Changes to a minibinder against the flagellar protein FlgN

The target was FlgN, a flagellar biosynthesis protein from Gammaproteobacteria. Its site lay mostly on helices, where leucines, isoleucines and alanines were interspersed with charged and polar side chains.

Target sequence: MMPSTATQLENVIDNGIDGASRLLACLGRERAALETQDATQLLELAGEKQACLDELEKLEAQRTDLLQQRKLGNDDAGMQRLLDGTRSAANWQRYLDLAARCQAENQTNGAIIRLRHQQISAALAVISGERQSTYGPSGDRPAAQSRALAQA

Starting binder, 93 residues: MSSSSSSRIAKAILSILKKKGFSKKEIRKFLKKLRKPLKKSFKKLKKTIKKEFKKQKAKGNKIIIQFLLAILLFFQIAQNIYFEFRYELFKSR

Here is the predicted structure of the unmutated complex.
Amino acid sequence: MMPSTATQLENVIDNGIDGASRLLACLGRERAALETQDATQLLELAGEKQACLDELEKLEAQRTDLLQQRKLGNDDAGMQRLLDGTRSAANWQRYLDLAARCQAENQTNGAIIRLRHQQISAALAVISGERQSTYGPSGDRPAAQSRALAQA
Amino acid sequence: MSSSSSSRIAKAILSILKKKGFSKKEIRKFLKKLRKPLKKSFKKLKKTIKKEFKKQKAKGNKIIIQFLLAILLFFQIAQNIYFEFRYELFKSR
């Protein structure tokens, strides 16, 4: 027995709220791992983050199928028609708010990731590049490069 | 720094694709086709990096550990841009 379109939409939106909430928590843990430079945690969180994104994309495909079954466009007008006569409008707005929060957190984490990458790359370049170009064949190393590495 | 946001990069990529004549539907279809190969390749790379982190940490090779962290962060930048790109596609529904 197939659930009604309204029941299917309610389930997609409820699962979307749960999935976006999990992604938001994952992004918070990602930020904490970036601040401590915990490489093992960052590797595990990258996998968890991808799994959250995959689940949300699956739910997005299900929502798109419901619109297509009703011959509605995938836009605000189509969603309003799909929500008509349902109690799901408030939860749809909750989902949109959670998705926007996830995007804002992702932007913040992205800035941190880029900064850390730049810091480490600069420190590595000083050790490998400037030692070769600054000194002749003897190759001995300045203490200043050691300080740069310690800061990374 | 002029390009500090993944959102700006994602919007620029989307704008270029639309200017080249790709529809949002075609872009979504292409991303679906790439999902499995990219996921498989990323999982293999993560496994390799994790193994090497453990090895080099046990050896105390701080420089090599920093290099591996730079590689990891580079792939996190790519994942970060991927998220922004998908969000821009969703937002423009």

All structures and outcomes here came from computation, and none from an assay. The starting binder met the target mainly through its third helix, with support from the second. Each round altered the working design, meaning the best binder up to that point, and was judged against it.

Round 1 made Arg28Lys + Phe42Tyr in the binder's second helix. Arg28 had grazed target Glu60, and Phe42 had rested on target Ala46. The variant's predicted interaction kept about the strength of the working design, and neither change was retained. Lys28 brushed target Thr64, while Tyr42 lay against target Leu43, Ala46 and Gly47 and hydrogen-bonded to the Leu43 backbone. A hydroxyl gives up water to make such a bond, which may be why the added contact brought no clear gain.

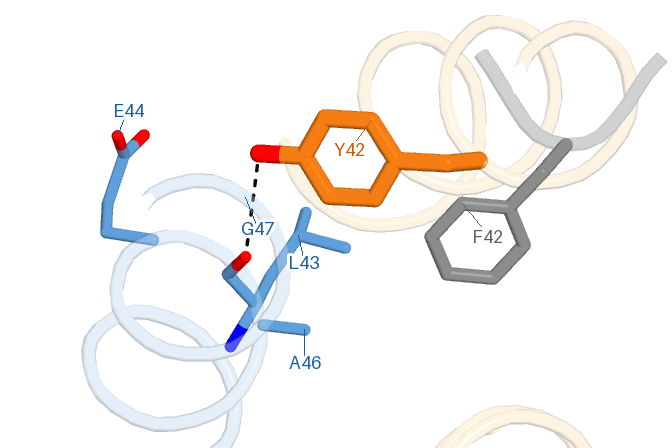
Phe42Tyr near target Leu43, Glu44, Ala46 and Gly47, with the old side chain in gray, the new one in orange and the target's residues in blue. Only one of the repeated predictions is pictured each time, with dashes for its possible hydrogen bonds; the description keeps to bonds found in a majority of the models.

Round 2 paired Phe42Tyr + Tyr82Met. Phe42 had touched target Ala46, and Tyr82, in the third helix, had leaned on target Leu53. The result was a worse binder by prediction, and it was dropped. Tyr42 hydrogen-bonded to the backbone of target Ala46 and Gly47, but Met82 found no lasting contact, and binder Arg86 lost its salt bridge to target Glu57. A flexible methionine may cover Leu53 less well than a broad ring, though that change was not tested alone.

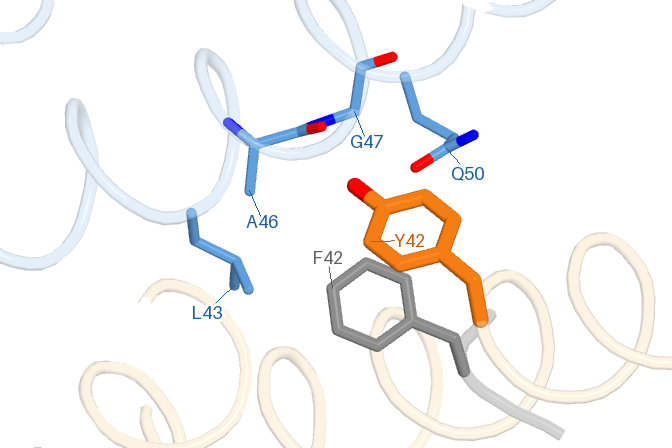
Phe42Tyr with target Leu43, Ala46, Gly47 and Gln50.

Round 3 made Phe74Tyr + Arg93Glu. Phe74, in the third helix, had only brushed target His117. Arg93, at the binder's C-terminus, had lain against the target loop at Asn74 and Asp75 and formed a salt bridge with target Asp76. The pair greatly weakened predicted binding and was discarded. Tyr74 settled against His117, while Glu93 kept only Asn74. Placing a negative charge beside the target's aspartates was a plausible cause, although the two changes could not be separated.

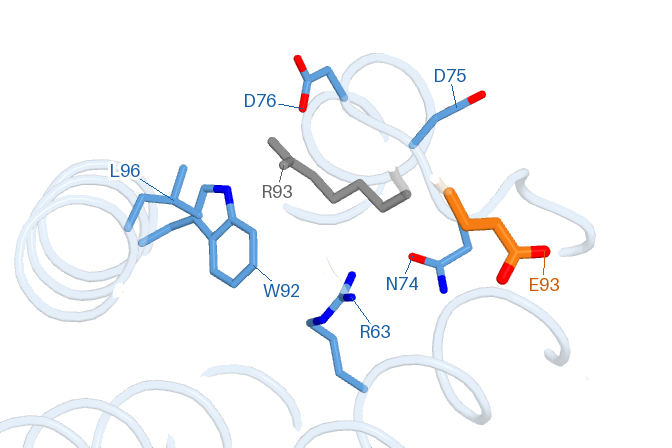
Arg93Glu with target residues including Asn74, Asp75 and Asp76.

Round 4 made Lys32Arg + Lys50Arg in the second helix. Lys32 had grazed target Ala61, and Lys50 had touched target Leu43 and formed a salt bridge with target Glu44. The modelled interaction gained strength, and this variant became the working design. Arg32 still only grazed Ala61, and Arg50 kept the salt bridge without the Leu43 contact. Arginine can engage a carboxylate with a broader charged group than lysine, but the contacts did not explain the gain or show which change supplied it.

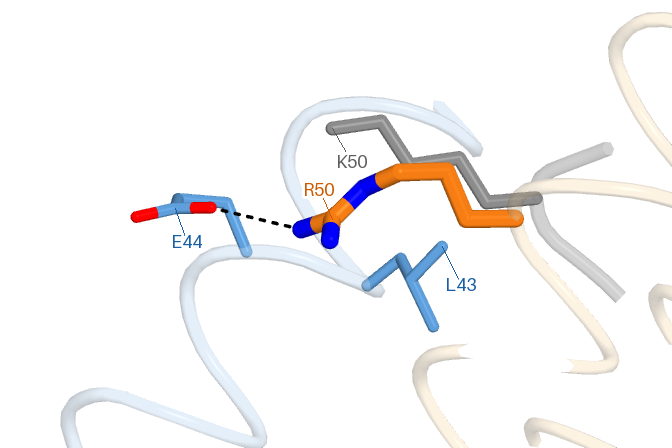
Lys50Arg with target Leu43 and Glu44.

Round 5 tried Phe42Tyr alone, where the phenylalanine now rested on target Ala46 and Gly47. The prediction was essentially no change in binding, so Phe42 stayed. Tyr42 kept both contacts and added hydrogen bonds to the backbone of target Leu43 and Gly47. Either ring apparently suited this spot, which pointed toward Tyr82Met as the likelier source of the loss in round 2.

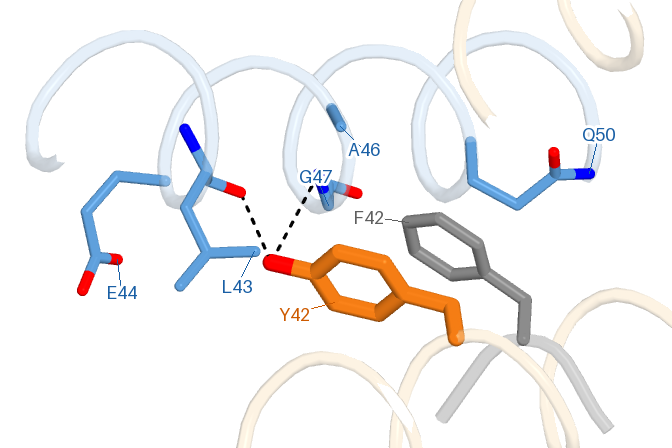
Phe42Tyr with target Leu43, Glu44, Ala46, Gly47 and Gln50.

Round 6 made Leu69Glu in the third helix, where the leucine had sat against target Ile120. This change sharply weakened computed binding and was rejected. Glu69 left Ile120 for target Ala39, and other contacts fell away, including binder Ile77 with target Ile113 and the salt bridge from binder Lys46 to target Glu44. A carboxylate is costly to bury among nonpolar side chains, and it probably unsettled the surrounding fit.

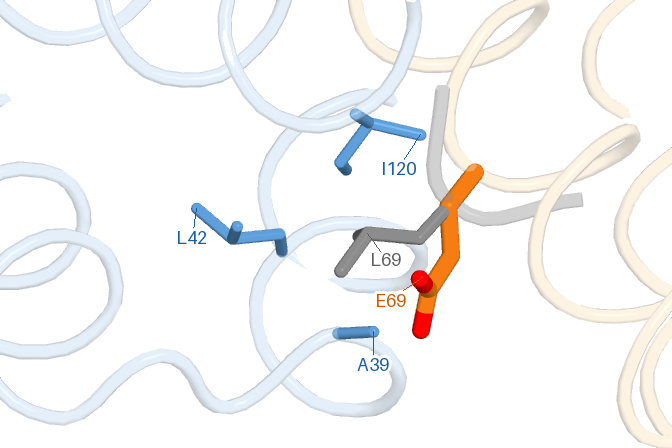
Leu69Glu with target Ala39, Leu42 and Ile120.

Round 7 combined Ser5Glu + Phe74Thr. Ser5, in the first helix, had touched target Arg114, and Phe74 had been in marginal contact with target His117. The predicted interaction stayed about as strong as before, and the pair was not adopted. Glu5 had no steady partner, whereas Thr74 hydrogen-bonded to His117. The large ring at position 74 seemed dispensable, unless the effects of the two changes had cancelled.

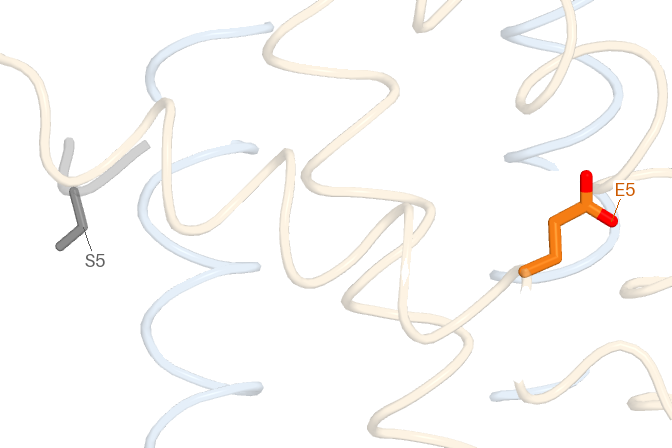
Ser5Glu, with the old binder laid onto the new pose and no target residue close enough to be drawn.

Round 8 made Ser7Glu in the first helix, where the serine had just reached target Gln107. It gave a worse binder in the model and was set aside. Glu7 made no lasting contact, and neighboring binder Ser6 lost its hydrogen bond to target Arg114. The larger, charged side chain may have shifted the start of this helix away from the target.

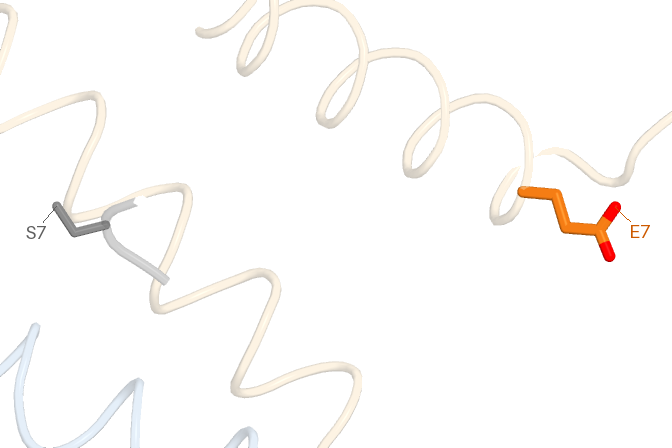
Ser7Glu, shown by laying the old binder onto the new pose, with no target residue near enough to draw.

Round 9 made Arg28Lys + Leu72Ile. Arg28 had by then been grazing target Asn74, and Leu72, in the third helix, had nestled against target Leu42 and Leu43. These changes left predicted binding much as it was and were not kept. Lys28 formed a salt bridge with target Glu60, while Ile72 held Leu43 but lost Leu42. Nearby, binder Leu69 gained target Ala39 and binder Leu73 lost target Ile113. The patch appeared to accommodate a differently branched nonpolar side chain by trading contacts.

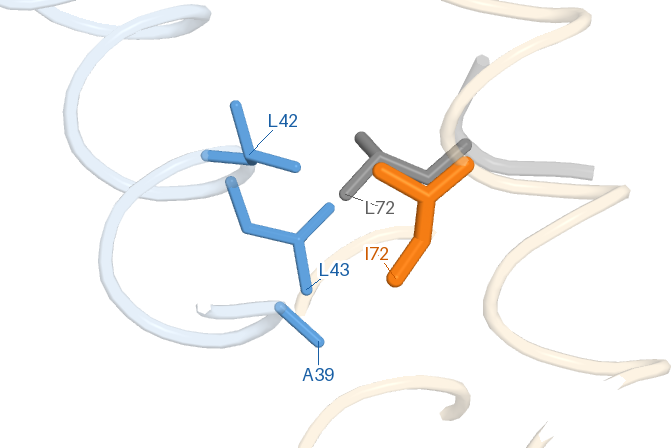
Leu72Ile with target Ala39, Leu42 and Leu43.

Round 10 made Gly60Trp in the loop before the third helix, where the glycine had lightly touched Gln151 near the target's C-terminus. The computed interaction lost much of its strength, and the change was discarded. The variant could not be placed reliably on the target, so there were no new contacts to interpret. Glycine allows backbone angles that other residues resist, and tryptophan may have distorted the turn.

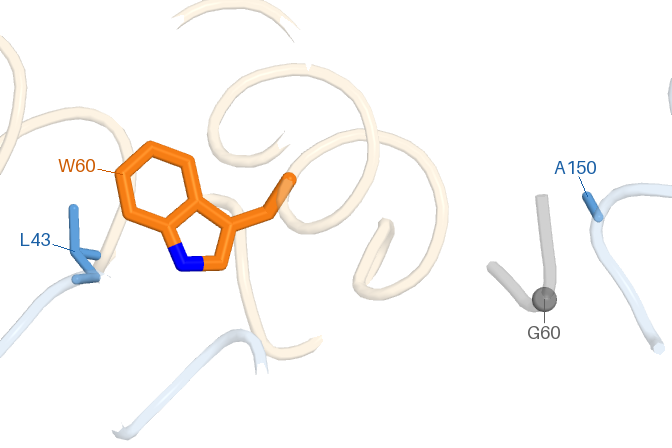
Gly60Trp with target Leu43 and Ala150, the variant laid onto the earlier design's pose.

Round 11 made Gln79Met + Glu88Asp in the third helix. Gln79 had lain against target Lys49 and hydrogen-bonded to target Gln50 and the backbone of target Ala46, while Glu88 had no steady partner. The prediction was a far worse binder, and both changes were dropped. Met79 merely brushed Gln50, and Asp88 remained out of contact. More distant links also went, including the salt bridge from binder Arg50 to target Glu44. Methionine cannot reproduce the amide's hydrogen bonds, making it the likelier cause, but aspartate favors helices less than glutamate and could have contributed.

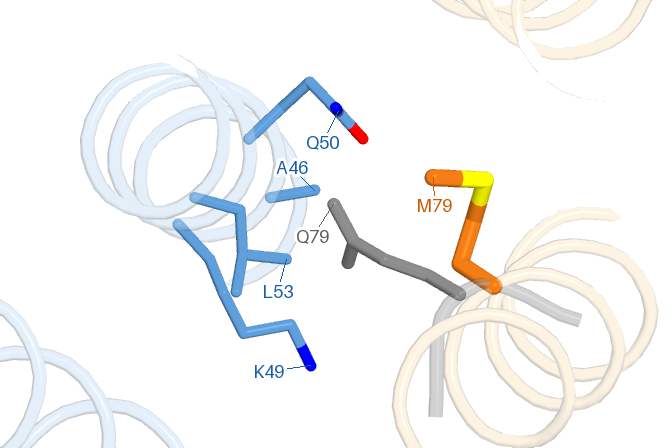
Gln79Met with target Ala46, Lys49, Gln50 and Leu53.

Round 12 made Ile81Met in the third helix, where the isoleucine had grazed target Arg114. The change weakened modelled binding and was not retained. Met81 had no lasting contact, and binder Ser5 also left Arg114, although binder Arg35 and Lys39 gained salt bridges with target Asp54. Isoleucine may have helped position the first helix, but the contacts gave only a weak explanation.

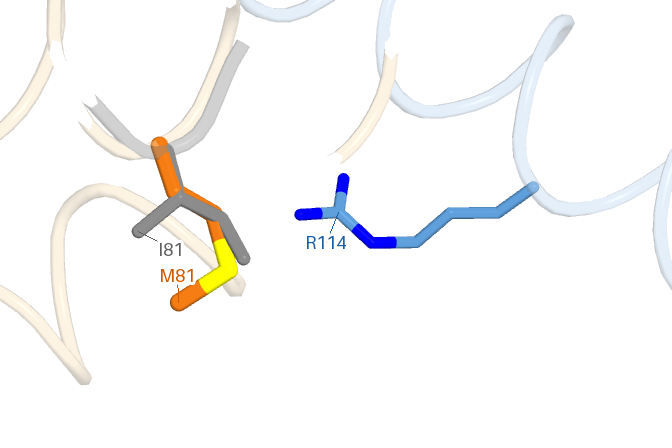
Ile81Met with target Arg114.

Round 13 made Ile65Val early in the third helix, at a residue with no steady target contact. The expected interaction kept roughly its former strength, and Ile65 stayed. Val65 was likewise out of contact, so trimming a methyl group here probably mattered little.

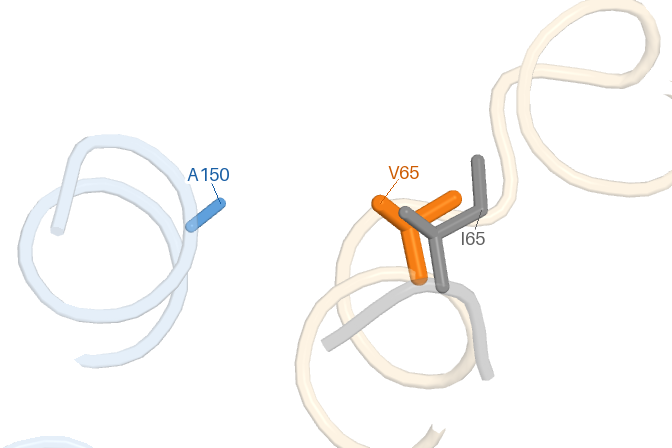
Ile65Val with target Ala150.

Round 14 made Gln76Leu in the middle of the third helix. The glutamine had hydrogen-bonded to target Glu30 and rested on target Ile113. This produced a better binder by prediction, and it became the working design. Leu76 gave up the hydrogen bond, kept Ile113 and reached target Leu42, while binder Arg32 settled against target Ala61. The surroundings were largely nonpolar, so burying a leucine was probably worth more than the amide's bond to Glu30.

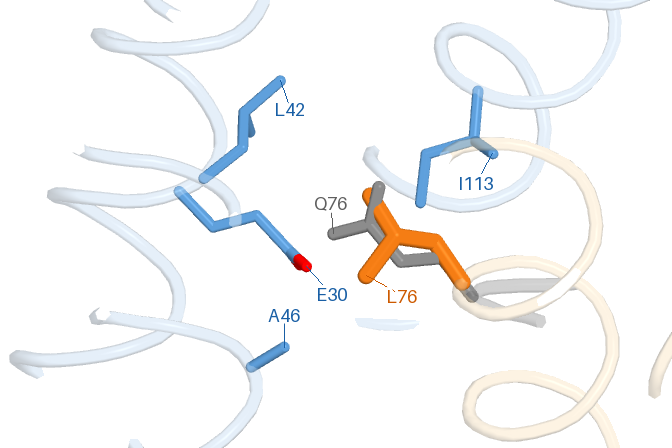
Gln76Leu with target Glu30, Leu42, Ala46 and Ile113.

Round 15 made Ser5Glu + Arg35Met. Ser5 had touched target Arg114, and Arg35, in the second helix, had lain against target Asp54 and Lys58. The pair strengthened predicted binding and was carried forward. Glu5 stayed against Arg114, Met35 only brushed target Gln50, and binder Lys39 formed a salt bridge with Asp54, while binder Arg32 lost its hold on target Ala61. Removing a positive charge near Lys58 or adding a negative one near Arg114 could have helped. Neither change was isolated, and the Lys39 bridge had also appeared in variants that fared worse.

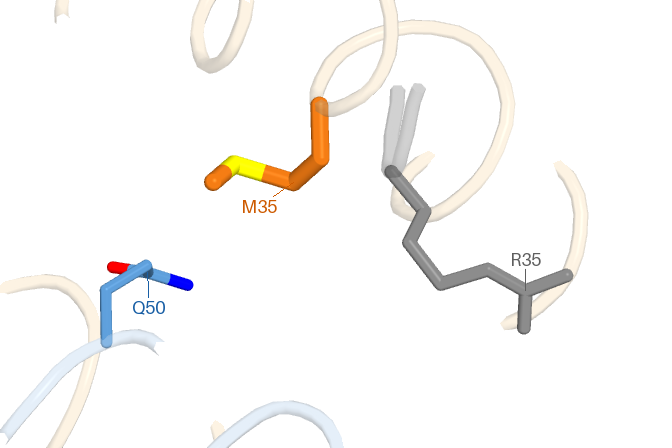
Arg35Met with target Gln50, the old binder laid onto the new pose.

The best design overall carried Ser5Glu + Lys32Arg + Arg35Met + Lys50Arg + Gln76Leu. It was predicted to bind far better than the starting binder, with a confidently modelled interface.

Final binder: MSSSESSRIAKAILSILKKKGFSKKEIRKFLRKLMKPLKKSFKKLKKTIRKEFKKQKAKGNKIIIQFLLAILLFFLIAQNIYFEFRYELFKSR

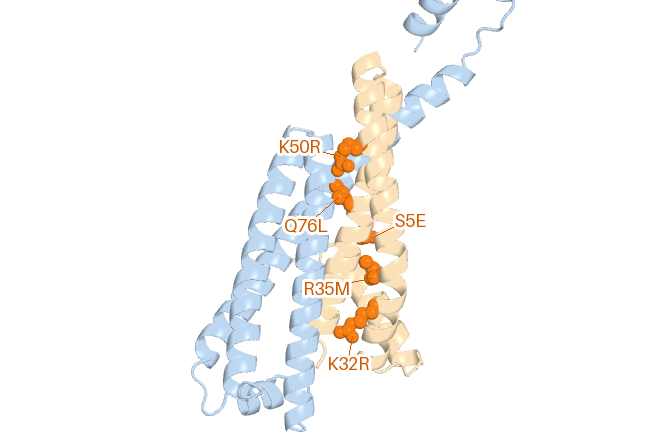
The whole final complex, with the target in pale blue, the binder in pale orange and the side chains that differ from the start as orange spheres.

The predictions favored a third helix with a nonpolar stretch at binder Leu69, Leu72, Leu73, Leu76 and Ile77, facing target Ala39, Leu43, Ile113, His117 and Ile120. Leucine was preferred to glutamine at 76, and isoleucine appeared tolerable at 72. Farther along, binder Tyr82, Phe83, Tyr87 and Phe90 laid aromatic rings over the surface around target Leu53, Ala99 and Leu96, although the last three were never varied.

Polar side chains were favored where they had well-placed partners. Binder Gln79 bonded to target Ala46, Lys49 and Gln50, and the untested Asn80 and Glu84 engaged target Asn106. Binder Lys39, Arg86 and Arg93 supplied positive charge near target Asp54, Glu57 and Asp75, and binder Ser6 held target Arg114. Binder position 42 accepted either phenylalanine or tyrosine. The arginines at 32 and 50, like Glu5 with Met35, were supported only as pairs.

The predictions argued against glutamate at binder position 69 or 7, tryptophan at loop position 60 and methionine at 81. With less certainty, because each came with a second change, they also argued against methionine at 79 or 82 and a reversal of charge at 93.